Target, the conjugal transfer protein TraK from Caballeronia (possibly one domain of it): MEKMSLSQRIAAQVLAESTGPSGAVNRATFLGIQSEVQRAIEEGWSILAIHRALQDSGVISFGYQAFRRYVKALIIDKNLAGIRTNQR
Starting binder, a 93-residue minibinder: SSEEEKEMAELILAEYEVFKKASSKQEKEKAIDRVMDIIEKYAPDFFPDVSPGSTLEEAMMQIVSAIAGHVAGKSPEALKILMNIIKELLENN

Co-folded model of the target and the binder:
């Protein structure tokens, strides 16, 4: 079993307990699909296309601007911090 | 500052030219991503959004119209640039 980060464990608990939408629920939803989104970005898909696919399928309910903020904070900025150590 | 808003508008115009000339849906989508990157750099507290189900042209119109409203009292030069983009989008449907 993959070891989940503390943020991922909190997100799973929020989703399990949630009965309605909130900022915490939106963040938890994104954390649950973060690896899938990261892979789509690495394959060259635009952030707009990824958002539309996820929203149209009902996986997320939040808009493109909020989605971009999650991608930047949790994927792009994280990957930039890691690039210096993994660059080859 | 008024210079920063003008600079932002000029960069948005450059991406709109890429959008307009793009031959694929993916190229148009990436141009929209880059316009949003510009807005986030220059106006980080401003949050334009896109309606569900919009065409790519409607999405660009929504974003450019929103940032034009944001600069309207701040930079006449930026507003002029952005309004010209809006005019072209309206003419091309």
């Amino acid at each position: 079993m993959e070891k989940m980060s503390l943020s991922q464990r909190i997100a799973a608990q929020v989703l399990a307990e949630s009965t309605g939408p909130s900022g915490a629920v939106n963040r938890a939803t994104f954390l649950g699909i973060q690896s899938e989104v990261q892979r789509a970005i690495e394959e060259g898909w635009s952030i707009l296309a990824i958002h539309r696919a996820l929203q149209d399928s009902g996986v997320i309910s939040f808009g493109y601007q909020a989605f971009r903020r999650y991608v930047k904070a949790l994927i792009i900025d994280k990957n930039l911090a890691g690039i210096r150590t993994n660059q080859r | 500052s008024s210079e920063e808003e003008k600079e932002m508008a000029e960069l948005i115009l450059a991406e709109y030219e890429v959008f307009k000339k793009a031959s694929s849906k993916q190229e148009k989508e990436k141009a929209i991503d880059r316009v949003m990157d510009i807005i986030e750099k220059y106006a980080p507290d401003f949050f334009p959004d896109v309606s569900p189900g919009s065409t790519l042209e409607e999405a660009m119109m929504q974003i450019v119209s929103a940032i034009a409203g944001h600069v309207a009292g701040k930079s006449p030069e930026a507003l002029k640039i952005l309004m010209n983009i809006i005019k072209e989008l309206l003419e091309n449907n």

The site on the target has two parts. One runs from a loop, G44, W45 and S46, into a helix carrying I47, L48, A49, R52, Q55 and D56. The other is a helical face made of Y64, Q65, R68, R69 and K72. The site therefore offers a greasy patch around L48, exposed backbone near G44 to L48, and a strongly positive edge.

The starting binder met this site with its second helix and the loop after it. On the helix, the side chains of Q26 and K30 hydrogen-bonded to the backbone of the target's G44, E29 and I32 packed on L48, and D33, D37 and E40 formed salt bridges with R68. D33 also hydrogen-bonded to Y64 and to the backbone of I47 and L48. In the loop, F47 lay on Q65 and R69, P52 rested on Q55, and the backbone of S54 hydrogen-bonded to R52.

All structures and binding effects here are computed estimates that only experiments could confirm. In each round, substitutions were made in the best design so far, the baseline, and were kept only if the prediction improved.

## Round 1: I32->F + F47->D

One substitution enlarged a greasy side chain on helix 2; the other replaced a loop aromatic with an acid. The pair was strongly disfavored by the calculation, and the starting design remained the baseline. I32 had packed on the target's L48, and F47 on Q65 and R69. The variant gave no reliable model of the bound state, so its new contacts cannot be read. An acid near R69 is reasonable on charge alone, but F47->D also gave up a large packing surface, which may have contributed. The two effects cannot be separated.

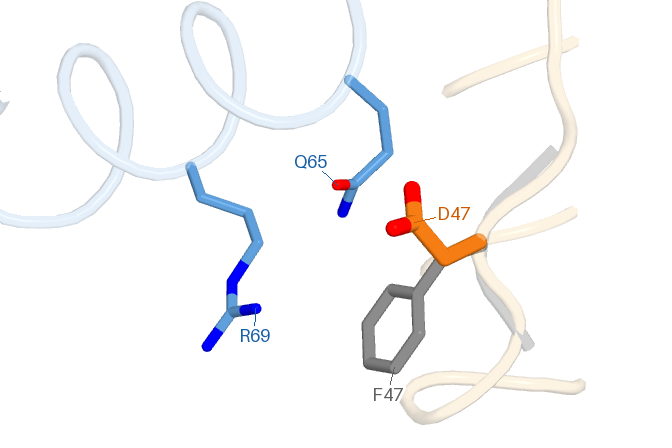
F47 (gray) and its replacement D47 (orange), laid onto the earlier design's pose, with the target's Q65 and R69 in blue. Only one of the repeated predictions is pictured each time, with dashes for its possible hydrogen bonds; the description keeps to bonds found in a majority of the models.

## Round 2: P48->V + P52->Y

Both substitutions replaced prolines in the binder's loop. Predicted affinity rose, and the double variant became the new baseline. P48 had only grazed the target's Q65, whereas the backbone of V48 hydrogen-bonded to it. Y52 kept the packing on Q55 and added a hydrogen bond to D56. Nearby, the backbone of F46 now hydrogen-bonded to Q65 and R69, and M36 packed on Q65, while Q26 lost its bond to G44. Tyrosine pairs an aromatic ring with a polar hydroxyl, which probably suits the mix of Q55 and D56. How much each substitution gave is unknown.

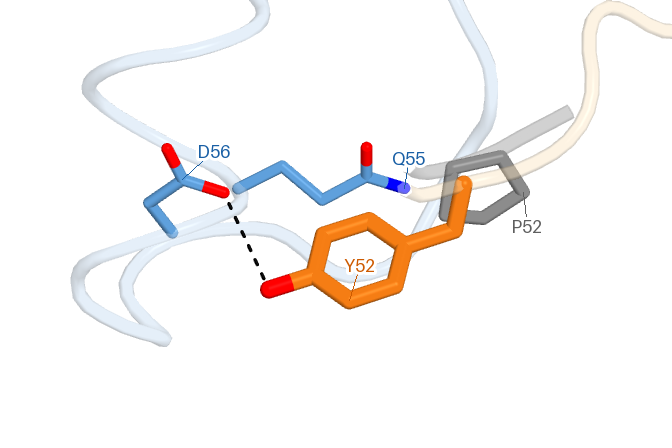
P52 (gray) and Y52 (orange) beside the target's Q55 and D56.

## Round 3: D33->E + Y52->K

Here a helix 2 acid was lengthened by one carbon, and the new loop tyrosine became a lysine. The predicted effect was strongly negative, so the baseline stood. D33 was the busiest residue of the interface: it packed on S46 and I47, hydrogen-bonded to Y64 and to the backbone of I47 and L48, and formed a salt bridge with R68. Y52 held Q55 and D56. The variant's bound pose was too uncertain to interpret. Glutamate keeps the charge of aspartate, so if position 33 was to blame, length is the likelier problem, but this round could not isolate it.

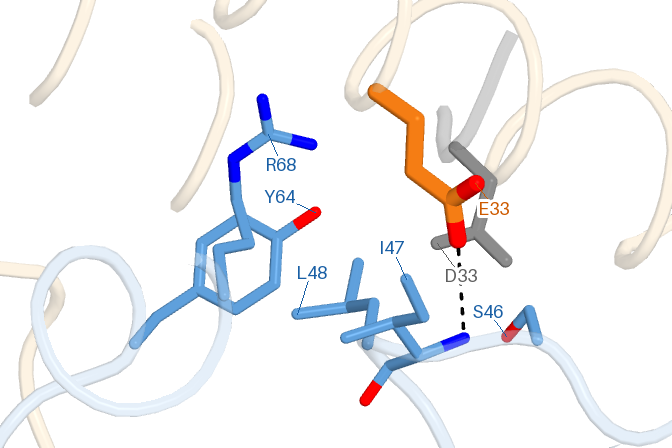
D33 (gray) and E33 (orange) with the target's S46, I47, L48, Y64 and R68.

## Round 4: V48->L + S54->E

Both substitutions fell in the loop, one greasy for greasy, the other a small polar residue for a larger acid. The calculation predicted a large loss, and the baseline was unchanged. L48 kept the backbone hydrogen bond to the target's Q65. S54 had bonded to R52 through both its backbone and its side chain; E54 held no lasting contact with the target. Y52 also moved, packing on L48 and R52 and giving up Q55 and D56. An acid might be expected to suit R52, but opposite charge apparently did not make up for the lost contacts.

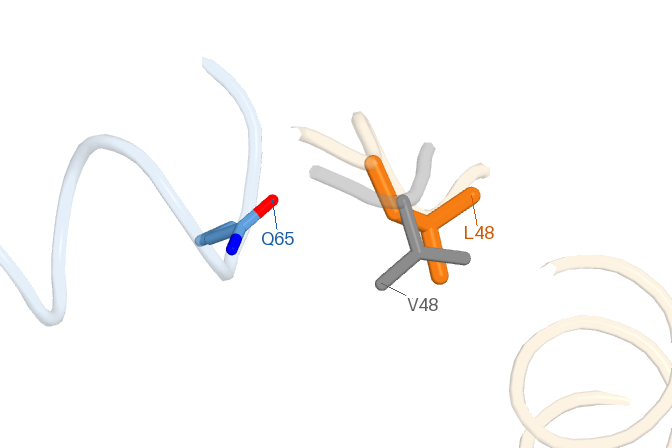
V48 (gray) and L48 (orange) beside the target's Q65.

## Round 5: E40->D + A59->F

An acid near the end of helix 2 was shortened, and a small residue on helix 3 became a large aromatic. The modelled interface deteriorated, and the baseline was kept. E40 had formed salt bridges with R68 and K72. D40 kept R68 and hydrogen-bonded to Q65, but lost K72. F59 packed on the target's L48 and Y64, where A59 had only brushed R52. Q26 and Y52 gained hydrogen bonds to the backbone of G44 and L48. Against that, D33 lost its salt bridge with R68 and its packing on S46, and E29 came off A49. The new greasy contact probably did not repay the weakened charge pairing.

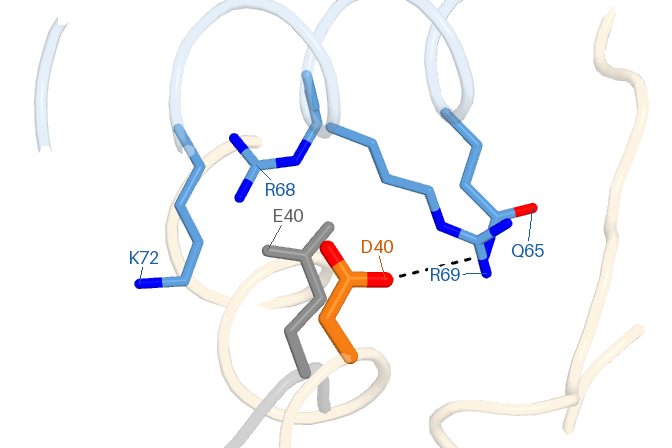
E40 (gray) and D40 (orange) with the target's Q65, R68, R69 and K72.

## Round 6: Q26->N + E29->Q

Two polar positions at the start of helix 2 changed: one side chain was shortened, and the other lost its negative charge. Together they were disfavored by the calculation, and the baseline held. Q26 had made only slight contact with the target's G44, and N26 made equally slight contact with W45 and S46. Q29 packed on L48 and A49 just as E29 had. These contacts do not explain the predicted loss, and nothing here shows which substitution caused it.

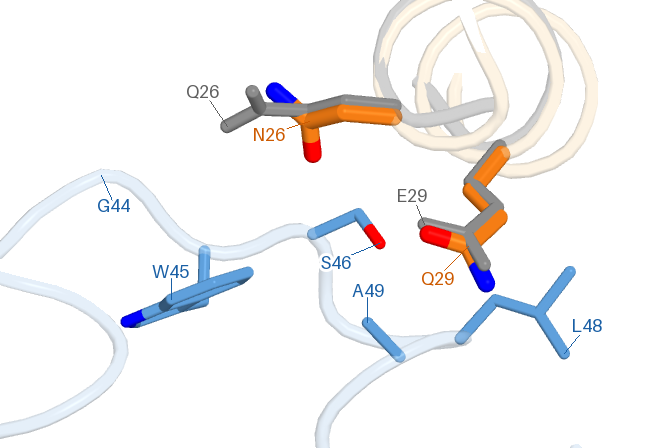
Q26 and E29 (gray) and their replacements N26 and Q29 (orange) near the target's G44, W45, S46, L48 and A49.

## Round 7: A14->G + Q26->H

A14 sits on helix 1, away from the target; Q26 sits at the edge of the site. Predicted affinity was about the same, so the variant was not carried forward. Position 14 had no lasting contact with the target before or after. H26 stayed at the margin, lightly touching G44 and S46 where Q26 had touched G44 alone. With so little contact at stake at either position, a flat result is unsurprising.

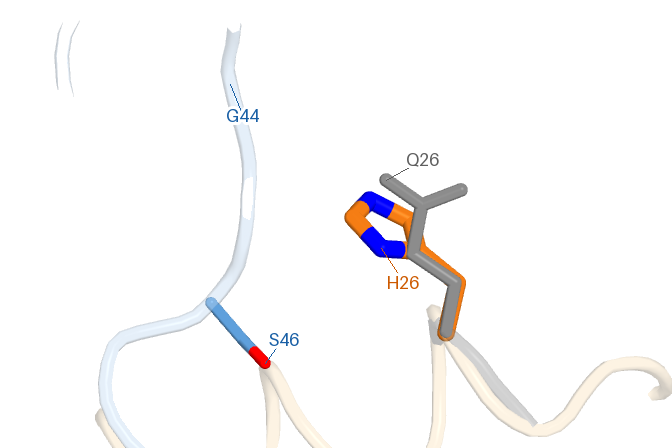
Q26 (gray) and H26 (orange) near the target's G44 and S46.

## Round 8: F47->V

This single substitution shrank a loop aromatic to a small greasy residue. It was favored by the calculation and became the new baseline. F47 had packed on the target's Q65, while V47 touched Q65 and R69 only lightly. The contacts therefore thinned as the prediction improved, and they do not explain the gain. The useful lesson is a cautious one: a large aromatic lying on a polar residue is not necessarily worth keeping, and counting contacts can mislead.

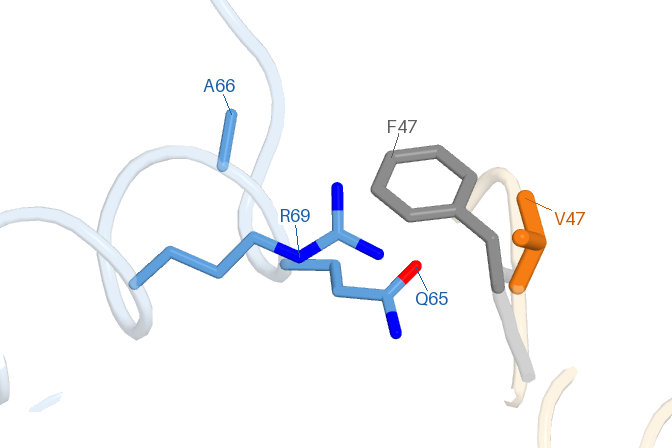
F47 (gray) and V47 (orange) with the target's Q65, A66 and R69.

## Round 9: D33->F

The central acid of helix 2 was replaced by an aromatic, with nothing else changed. The substitution was predicted to destabilize the complex severely, and the baseline stayed. D33 still packed on S46 and I47, hydrogen-bonded to Y64 and to the backbone of I47 and L48, and paired with R68. No dependable bound pose emerged for F33. Phenylalanine has neither the charge nor the polar groups for those bonds, which is the likely reason. Because D33->F was made alone, the loss belongs to this position.

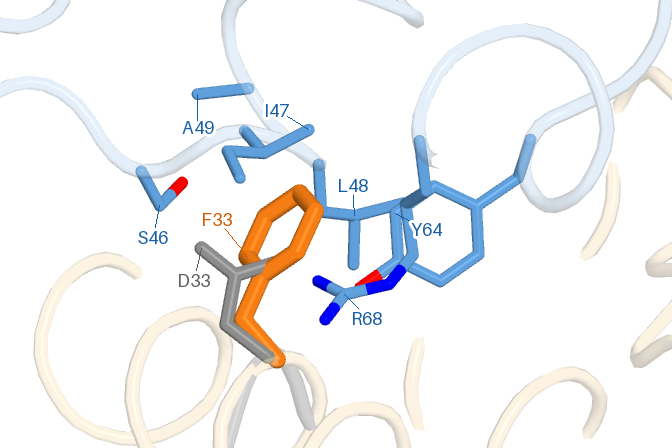
D33 (gray) and F33 (orange), laid onto the earlier design's pose, with the target's S46, I47, L48, A49, Y64 and R68.

## Round 10: Q26->E + E40->D

One substitution added a negative charge at the start of helix 2; the other shortened an acid near its end. Predicted affinity fell sharply, and the baseline was retained. Q26 had lightly touched G44 and W45, and E26 lost even that. D40 kept the salt bridge with the target's R68 but not the one with K72, as in round 5. Aspartate's shorter side chain probably reaches K72 less easily. That accounts for a lost contact, though not clearly for so large a fall, and the share of Q26->E is unknown.

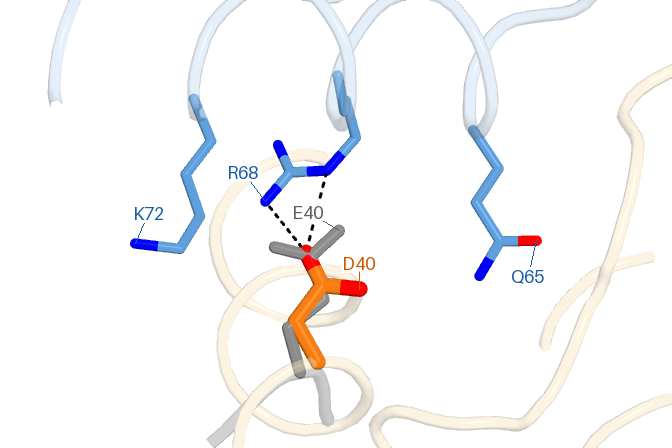
E40 (gray) and D40 (orange) with the target's Q65, R68 and K72.

## Round 11: E29->D + L56->V

Both side chains became smaller, one on helix 2 and one at the start of helix 3. The calculation disfavored the pair strongly, leaving the baseline in place. E29 had packed on the target's L48 and A49; D29 reached only L48. L56 had brushed L48 and R52, and V56 touched only R52. Further off, the side chain of S54 lost its hydrogen bond to R52, and the binder's K25 came close to R52, like charge facing like. Less packing together with that repulsion may explain the prediction, without showing which substitution mattered more.

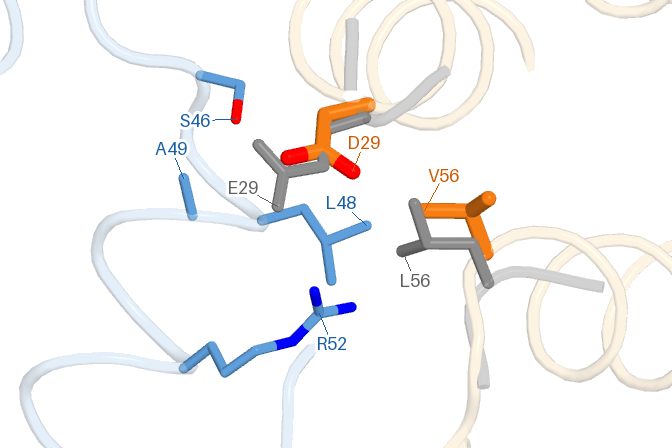
E29 and L56 (gray) and their replacements D29 and V56 (orange) with the target's S46, L48, A49 and R52.

## Round 12: D37->S + V47->Y

A helix 2 acid became a small neutral residue, and an aromatic returned to position 47. The predicted effect was negative, and the baseline was kept. D37 had formed a salt bridge with the target's R68, which S37 replaced with a hydrogen bond. Y47 touched Q65 lightly and no longer reached R69. E40 also lost its salt bridge with K72. Serine carries no charge, so weaker pairing with the positive edge is a plausible cause, although Y47 may have contributed.

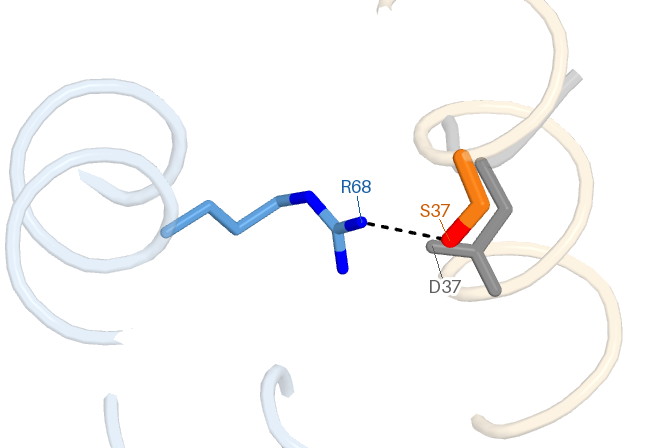
D37 (gray) and S37 (orange) beside the target's R68.

## Round 13: V48->I

This lone loop substitution added a single carbon to a greasy side chain. The modelled interface deteriorated, so V48 stayed in the baseline. The backbone hydrogen bond to the target's Q65 survived in I48, but the packing on Q65 did not, and the neighbouring V50 no longer packed on Y64. The lost packing agrees with the prediction. It may reflect a small shift of the loop, which is an inference and not something the contacts prove.

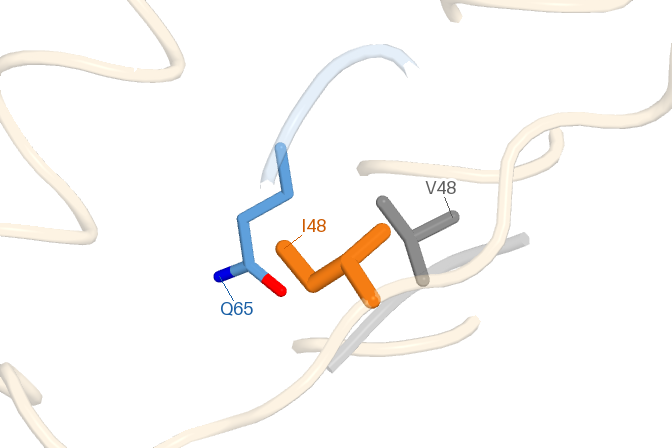
V48 (gray) and I48 (orange) beside the target's Q65.

## Round 14: K30->H + F46->L

A helix 2 lysine became histidine, and a loop aromatic became leucine. The pair was predicted to stabilize the complex and became the new baseline. H30 did what K30 had done, with its side chain hydrogen-bonding to the backbone of the target's G44 and packing on S46. The backbone of L46 kept its hydrogen bond to Q65 but lost the one to R69. Nothing in these contacts accounts for the gain, and the two substitutions were not tested apart.

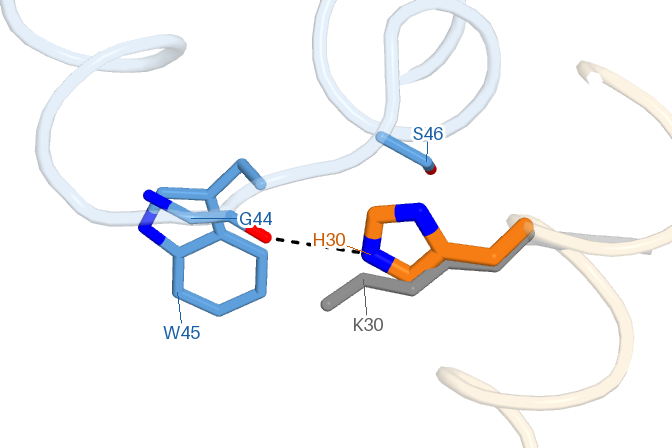
K30 (gray) and H30 (orange) with the target's G44, W45 and S46.

## Round 15: E40->R + S54->D

At position 40 the charge was reversed, and at position 54 a negative charge was added. The calculation came out heavily against the pair, and the baseline remained. E40 had paired with the target's R68 and K72, while S54 had bonded to R52 through both backbone and side chain. No trustworthy pose was available for the variant. Arginine at position 40 would put positive charge near R68 and K72, so repulsion is a likely contributor. S54->D may have added to the loss.

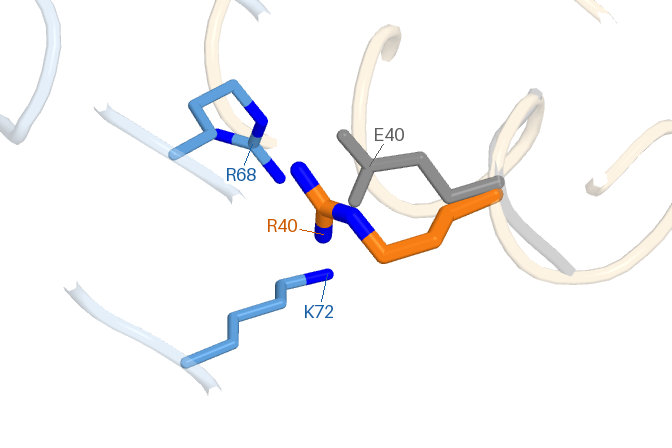
E40 (gray) and R40 (orange), laid onto the earlier design's pose, with the target's R68 and K72.

## Round 16: V48->L

The substitution from round 4 now appeared without its partner. The prediction barely moved, so the variant was not carried forward. V48 and L48 both offered a backbone hydrogen bond to the target's Q65, which may be why the swap was tolerated. The result also makes S54->E the likelier source of the loss in round 4, although the baseline had changed since then.

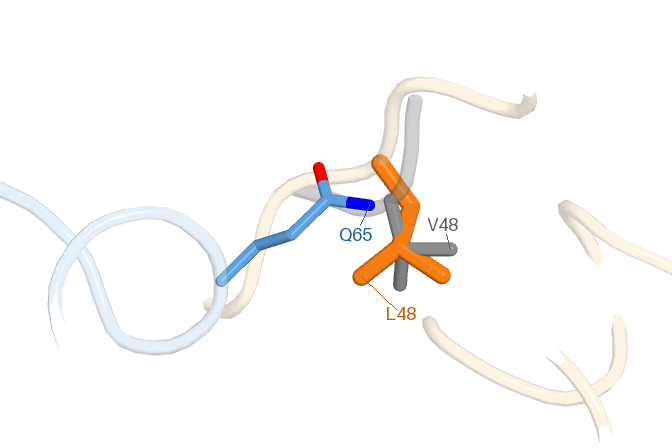
V48 (gray) and L48 (orange) beside the target's Q65.

## Round 17: D33->E

The substitution from round 3 was likewise made alone. Predicted affinity fell steeply, and D33 stayed in the baseline. E33 still packed on S46 and I47 and hydrogen-bonded to the backbone of I47. It lost its bonds to Y64 and to the backbone of L48, along with the salt bridge to R68, and I32 no longer packed on Y64. Since the charge was unchanged, the extra length of glutamate is the likely fault.

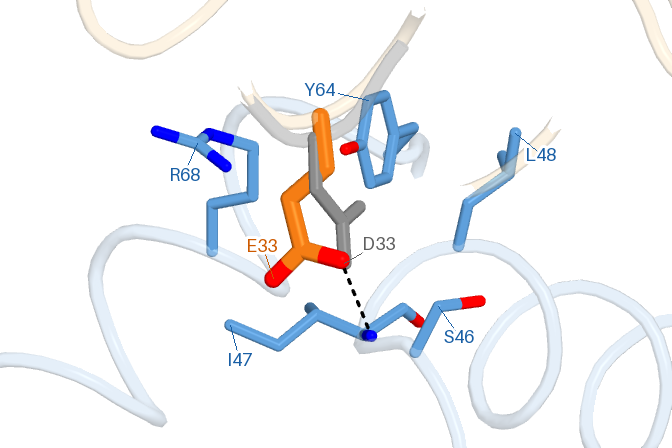
D33 (gray) and E33 (orange) with the target's S46, I47, L48, Y64 and R68.

## Round 18: D33->E + P44->Q

The same lengthened acid was combined with a change in the loop after helix 2. The pair was again strongly disfavored by the calculation, and the baseline did not change. P44 had only skimmed the target's R69, while the backbone of Q44 hydrogen-bonded to it. That gain did not offset the losses at position 33, which matched those of round 17: Y64, R68 and the backbone of L48.

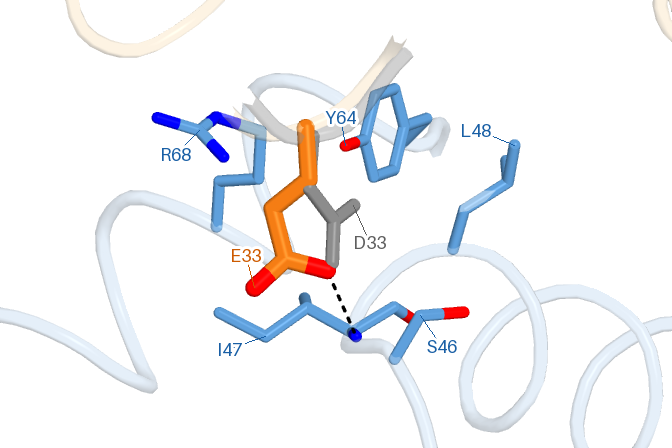
D33 (gray) and E33 (orange) with the target's S46, I47, L48, Y64 and R68.

## Round 19: Q26->R + I32->Y

A positive charge entered at the start of helix 2, and a greasy residue in its middle became a larger aromatic with a hydroxyl. The pair was predicted to destabilize the complex badly, so the baseline was kept. Q26 had hydrogen-bonded to the backbone of G44; R26 instead packed on G44 and W45. Y32 still packed on L48 and Y64, as I32 had, and E29 gained a hydrogen bond to S46. But D33 lost its salt bridge with R68 and its packing on S46, and D37 lost its salt bridge with K72. The bulkier tyrosine may have disturbed these neighbours, though R26 could equally be involved.

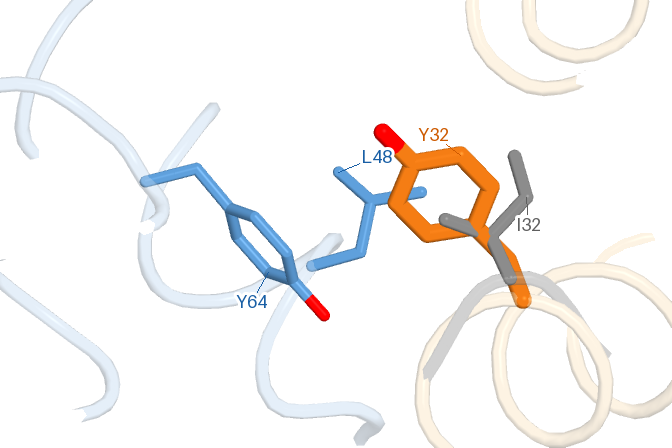
I32 (gray) and Y32 (orange) with the target's L48 and Y64.

## The final design

The best design overall was the baseline set in round 14. It differed from the start by K30->H, F46->L, F47->V, P48->V and P52->Y, and its predicted affinity was far higher.

Final binder: SSEEEKEMAELILAEYEVFKKASSKQEKEHAIDRVMDIIEKYAPDLVVDVSYGSTLEEAMMQIVSAIAGHVAGKSPEALKILMNIIKELLENN

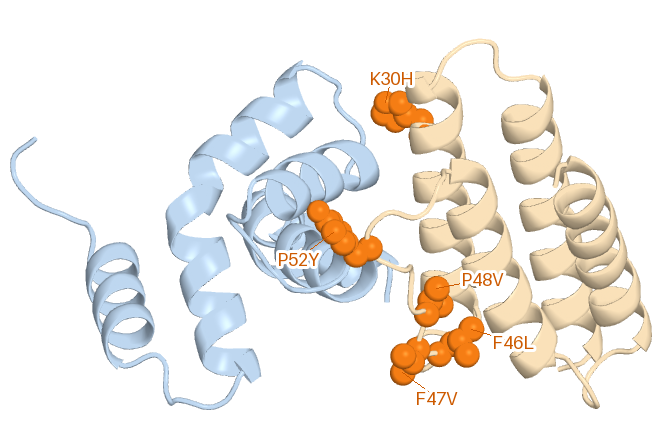
The whole final complex, with the target in pale blue, the binder in pale orange, and the side chains that differ from the start as orange spheres.

## What this target wants from a binder

The predictions favor a helix whose acids face the target's positive edge. Position 33 is the clearest case. Aspartate there serves Y64, R68 and the backbone of I47 and L48 at once, and glutamate and phenylalanine were each strongly disfavored when tried alone. Matching the charge is not enough; the length must fit too.

Positions 37 and 40 also favor acids, which pair with R68 and K72. Serine at 37, and aspartate or arginine at 40, all came with predicted losses, but always beside another substitution, so the evidence is weaker. Positive charge facing this edge is best avoided.

At position 32, isoleucine packs on L48 and Y64. Both larger aromatics tried there came with large predicted losses, again in company. Position 29 favors glutamate on similarly shared evidence. Position 26 lies at the margin: histidine was neutral there alongside a distant change, while the other replacements came in losing pairs. Histidine at 30 keeps the contacts with G44 and S46, but its gain is shared with leucine at 46.

In the loop, valine at 47 was favored over phenylalanine in a direct test. Position 48 takes valine or leucine about equally but disfavors isoleucine, and its backbone bond to Q65 persists in all three. Tyrosine at 52 suits Q55 and D56, though its gain was shared with valine at 48. At 54, small, polar serine holds R52, and both acids tried there accompanied large losses.

The predictions thus favor keeping the acids at their working length, keeping the side chains around L48 well fitted, and not assuming that more contact means tighter binding.